The target is 1,4-dihydroxy-2-naphthoyl-CoA hydrolase from Prochlorococcus marinus.

Target sequence: MLNSLLPADWLYLERIVRFGETDSAGVIHFYQLLRWCHESWEESLERYGLKAADVFPNILNKEKQPLVALPIIHCEADFWKPLQTGDHISIELLPKKISAGSFQVTFKFKRGDNYVAQALIQHQAINSQTRSCCELSTKINSWLAESLCID

Starting minibinder: GYPYRLTVKGWNEAGEAREVTLEGEMTDEELLNMRAFIEERAAEAEDRLGAPINSFELVPDLLSEPARAARQ

All structures and binding effects described here are model predictions, not experimental findings.

## Y2Q/A42L

Problem: How does the binder respond to Y2Q in strand 1 and A42L in helix 2?

Solution: The variant ranks lower, with no reliable docked structure. In the starting design, Y2 hydrogen-bonds to target R131, and A42 rests against target F30 and Y31. Either edit could be responsible.

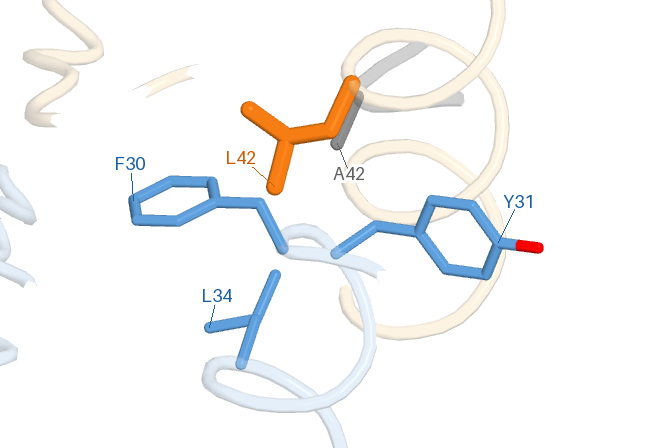
A42L near target F30, Y31 and L34, with the old side chain gray, the new one orange and target residues blue. Only one of the repeated predictions is pictured each time, with dashes for its possible hydrogen bonds; a bond that most other predictions lack is treated as absent in the text.

## L31V/N54K

Problem: What do L31V in helix 1 and N54K in strand 3 do?

Solution: The ranking hardly moves. The smaller V31 still touches target P71. K54 keeps the hydrogen bond to target F79, which joins two backbones and needs no particular side chain.

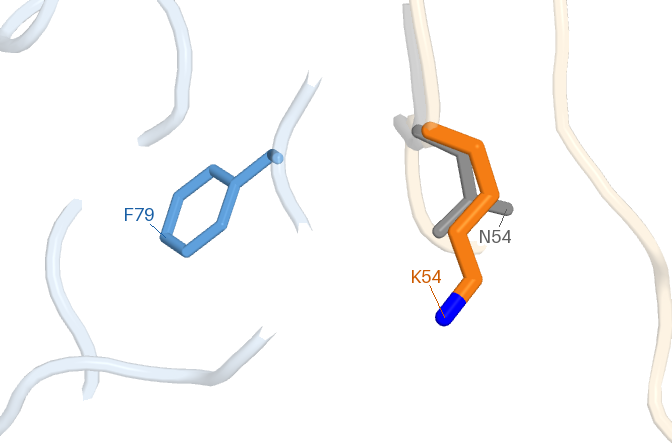
N54K beside target F79.

## N33Y/A42F

Problem: Does adding two aromatic rings, with N33Y/A42F, change the ranking?

Solution: It stays about level. Y33, in a loop, leans on target I59, and F42 meets target F30 and Y31 as alanine did. Binder L31 and E46 lose contacts, perhaps cancelling any gain.

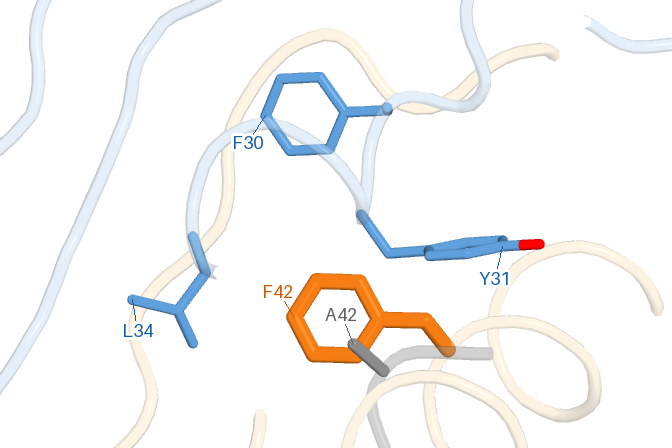
A42F with target F30, Y31 and L34.

## Y2E/E57W

Problem: How does Y2E fare alongside E57W in strand 3?

Solution: The calculation disfavors the pair and cannot place the binder with confidence. The edits replace Y2, next to target R131, and E57, next to target H74. Both variants lacking Y2 rank lower, suggesting it matters here, though neither isolates it.

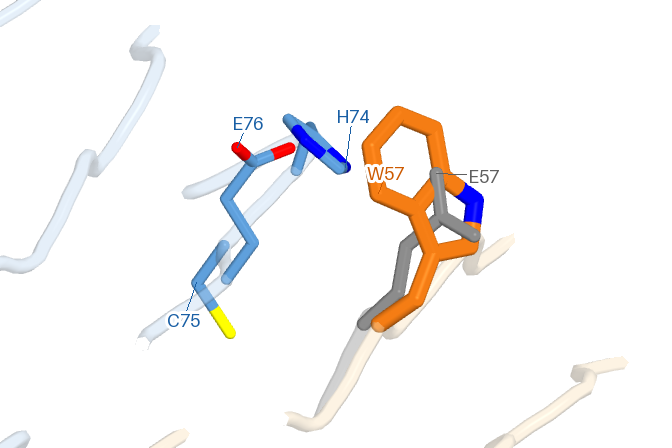
E57W near target H74, C75 and E76.

## A42V/R71H

Problem: What follows from A42V with R71H in helix 3?

Solution: Predicted binding is essentially unchanged. V42 keeps target Y31 and trades F30 for L34, while binder position 71 stays off the interface. With valine and phenylalanine both tolerated at 42, bulk alone seems unlikely to explain the Y2Q/A42L result.

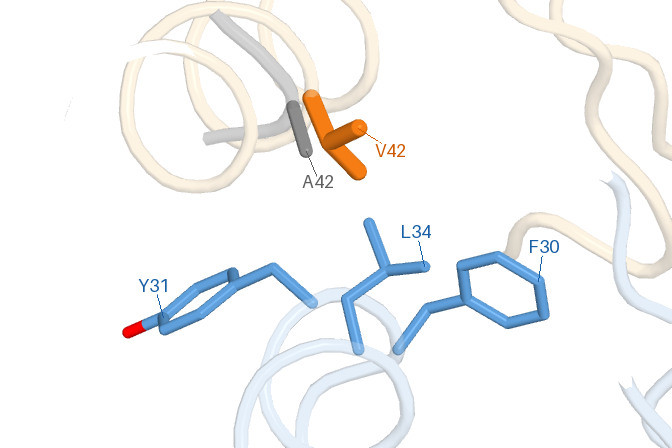
A42V among target F30, Y31 and L34.

## L32V/E57Q

Problem: What is the effect of L32V in helix 1 with E57Q?

Solution: The variant ranks about the same. Binder L32 only grazes the target, so V32 gives up little. Q57 keeps target H74 and removes a like-charge pairing with target E76, without evident benefit.

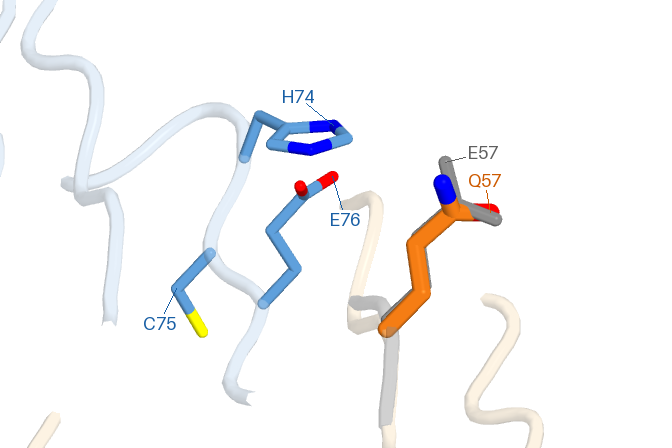
E57Q beside target H74, C75 and E76.

## A43V/L63M

Problem: Do A43V in helix 2 and the loop edit L63M matter?

Solution: The calculation has no real preference. Neither residue at binder position 43 holds a steady contact, and M63 only brushes target C133, as leucine does.

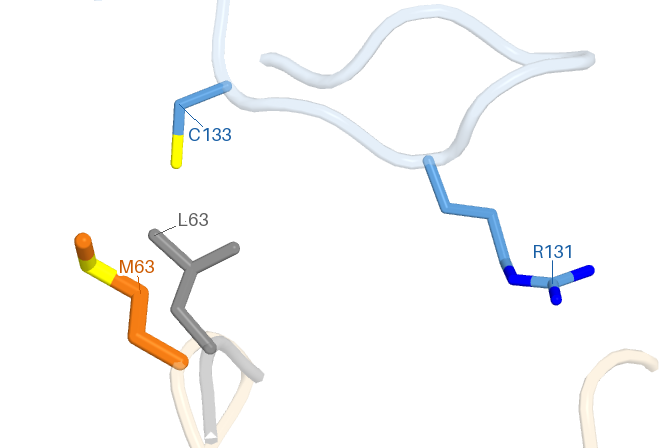
L63M near target R131 and C133.

## V8W/E46Y

Problem: What happens with V8W in strand 1 and E46Y in helix 2?

Solution: Predicted binding is weaker, and the binder's placement becomes uncertain. Originally, E46 lies against target F30 and V8 has no lasting target contact. The larger rings might crowd the interface or the binder's own fold.

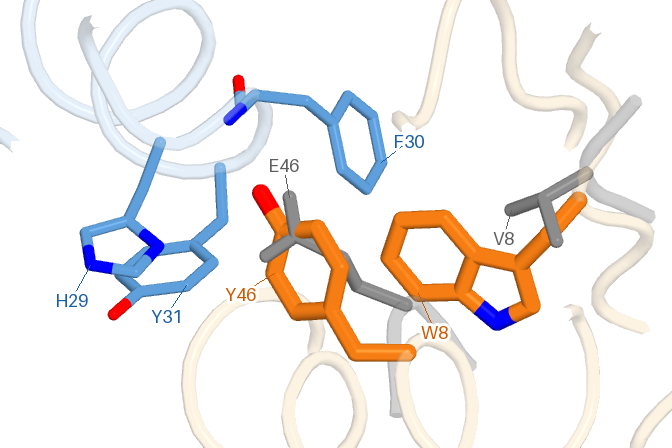
E46Y and V8W near target H29, F30 and Y31, with the variant overlaid on the earlier pose.

## N54V/P60F

Problem: How does strand 3 take N54V/P60F?

Solution: The variant ranks far higher and becomes the current lead. V54 keeps the backbone bond to target F79. F60 still lies against target I73 and adds a backbone hydrogen bond to it. Proline has no amide hydrogen to donate, so replacing it plausibly extends the strand pairing, although valine also suits strands and may contribute. Binder E46 gains contact with target H29 and a hydrogen bond to the backbone of F30.

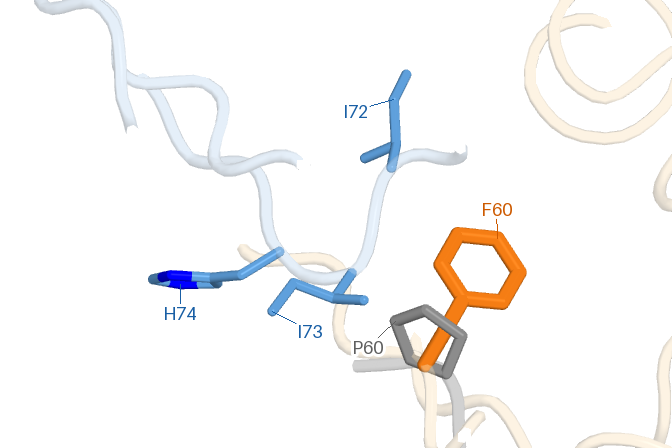
P60F alongside target I72, I73 and H74.

## M34I/F60W

Problem: What does M34I in helix 2, together with F60W, do to the current lead?

Solution: Predicted binding is much weaker. The flexible M34 reaches target P71 and I72, while the shorter, branched I34 loses both. W60 gives up the backbone pairing with target I73 and bonds to the backbone of I72 instead. Either loss could explain the drop.

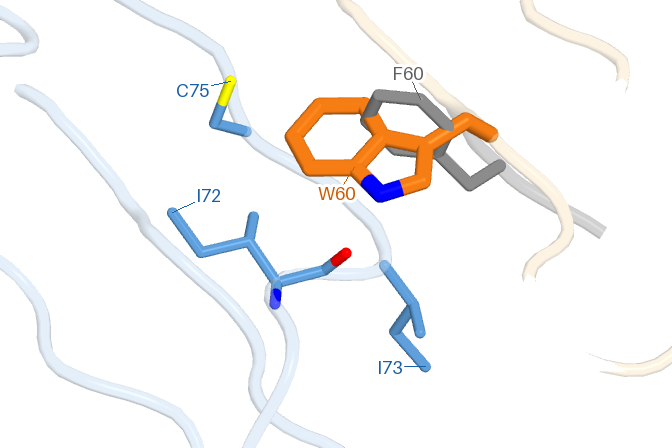
F60W with target I72, I73 and C75.

## E39K/A70L

Problem: How do a charge reversal in helix 2, E39K, and A70L in helix 3 fare?

Solution: They leave the ranking roughly where it is. E39 only skims target R35, whereas K39 settles against target Y31, and L70 stays clear of the target. Binder A43 and E46 lose contact with Y31, possibly offsetting the gain.

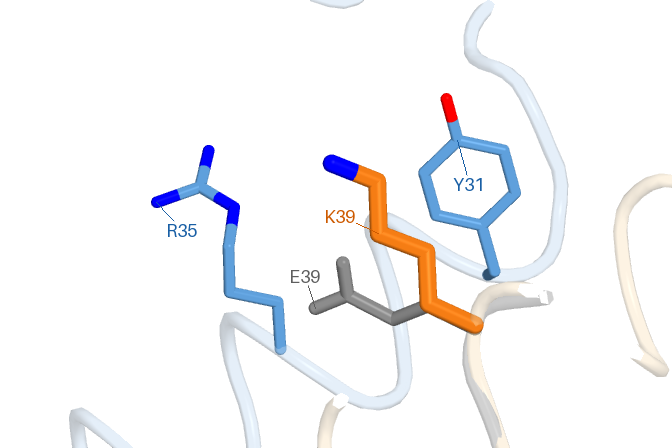
E39K near target Y31 and R35.

## L58R/A70L

Problem: What if A70L is paired with L58R in strand 3?

Solution: This variant ranks far lower. The binder shifts: L58 pairs with target C75, but R58 pairs with A77 and presses against F30, while L70 reaches target I73 and Q124. Binder V54 loses its bond to target F79. Since A70L is tolerated alongside E39K, the likelier cause is arginine's charge on a hydrophobic surface.

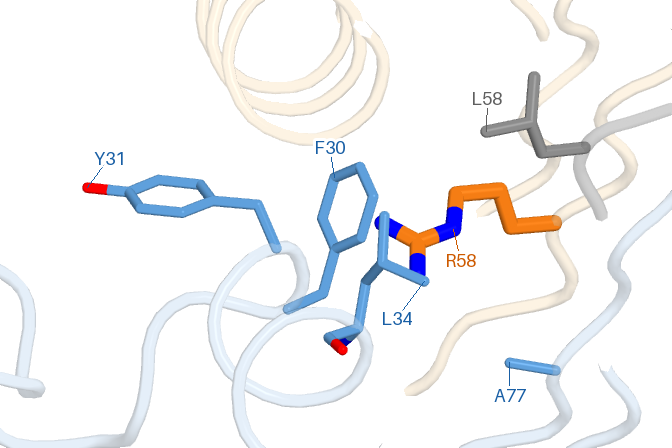
L58R near target F30, Y31, L34 and A77, with the old binder overlaid on the new pose.

## E46F/F60V

Problem: Where does E46F/F60V rank against the current lead?

Solution: It ranks lower. V60 preserves both the backbone bond and the packing with target I73. F46 touches target F30 but cannot make glutamate's hydrogen bonds to H29 and the F30 backbone. That loss is the likelier explanation, and E46Y also belongs to a disfavored pair.

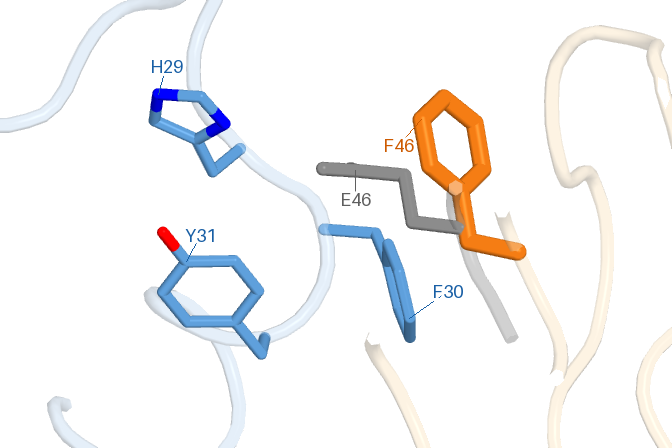
E46F beside target H29, F30 and Y31.

## S55R/V59T

Problem: What comes of S55R/V59T, both in strand 3?

Solution: The calculation favors it, making it the current lead. S55 merely touches target D78, while the long, positive R55 forms salt bridges with both E76 and D78. T59 adds a hydroxyl and hydrogen-bonds to target H74, which valine scarcely contacts. Both edits suit this polar face of the target strand, and either may drive the gain.

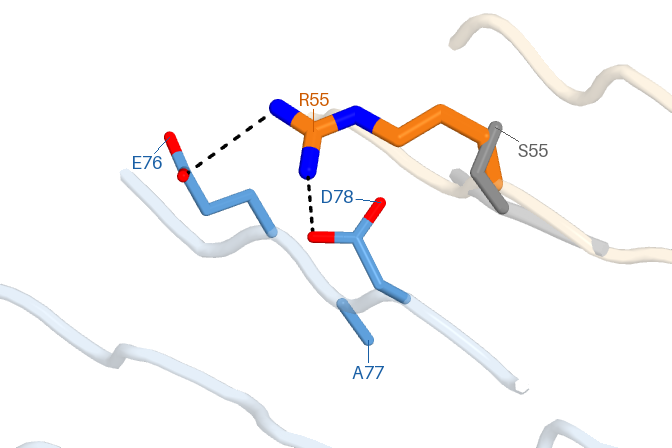
S55R with target E76, A77 and D78.

## F56Y/P66L

Problem: How does the design respond to F56Y in strand 3 and P66L in helix 3?

Solution: Predicted binding is stronger, and this becomes the current lead. The strand pairing slides by two residues: F56 bonds to the backbone of target A77, but Y56 bonds to F79, with its ring against F30 and F79. L66 reaches target I126, a hydrophobic contact proline lacks. Binder E39 gains a salt bridge to target R35. With so much moving, neither edit can take sole credit.

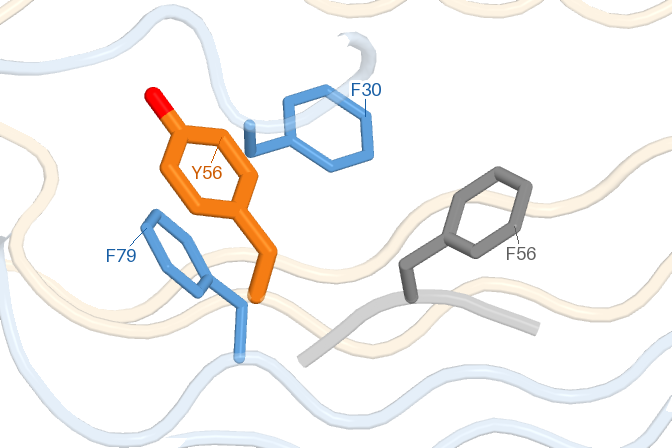
F56Y near target F30 and F79, with the old binder overlaid on the new pose.

## L62Y/A70V

Problem: What is the result of L62Y in strand 3 with A70V?

Solution: The calculation strongly disfavors it. L62 pairs its backbone with target I73. Y62 loses that bond as the binder shifts, touching target P71 and I73 and bonding to the I72 backbone. V70 loses alanine's faint contacts around target Q124. Disrupted strand pairing is a plausible cause, though the edits are not separated.

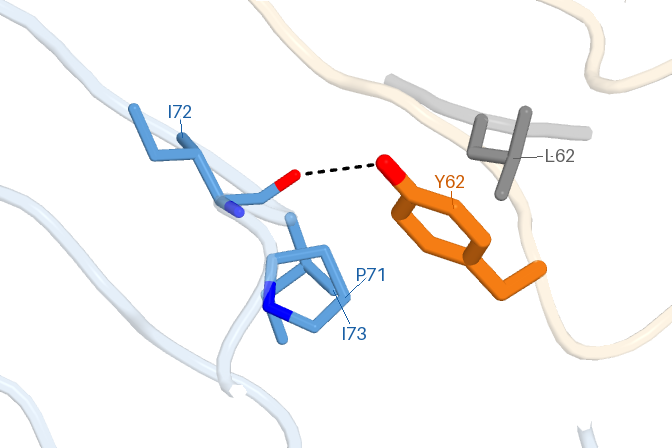
L62Y near target P71, I72 and I73, with the old binder overlaid on the new pose.

## The resulting design

The best design carries N54V/P60F, S55R/V59T and F56Y/P66L. It ranks far above the start, with a confidently predicted interface.

Its sequence: GYPYRLTVKGWNEAGEAREVTLEGEMTDEELLNMRAFIEERAAEAEDRLGAPIVRYELTFDLLSELARAARQ

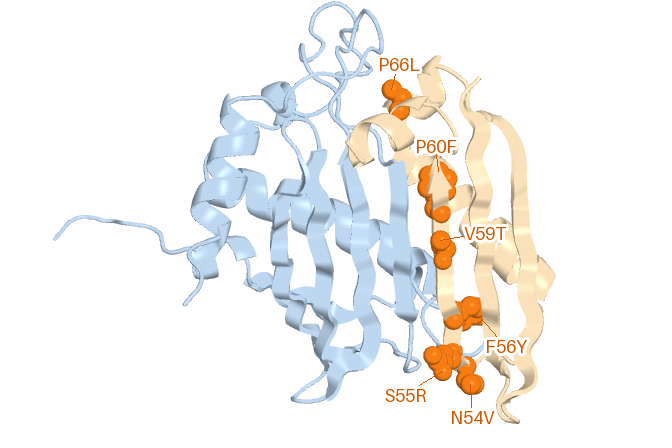
The whole complex, with the target pale blue, the binder pale orange and side chains that differ from the start as orange spheres.

## What this target wants

The predictions favor a binder strand paired along target I73 to F79. In the best design, binder Y56, L58, F60 and L62 make backbone bonds to target F79, A77, C75 and I73. Their aromatic or aliphatic side chains cover the hydrophobic surface that includes target F30, L34 and I72.

Polar residues suit the strand's other face, where binder D61 bonds to target H74. Binder R55 ends up against target W80, so its earlier salt bridges appear dispensable.

Around the strand, the predictions favor a hydrogen-bonding glutamate at binder position 46 for target H29 and F30, a flexible hydrophobic residue at 34 for target P71 and I72, and leucine at 66 for target I126.

Judging from paired edits, the choices to avoid are proline or tryptophan at binder position 60, arginine at 58, tyrosine at 62, isoleucine at 34 and aromatic rings at 46. Replacing Y2 also looks risky, at least in the starting pose.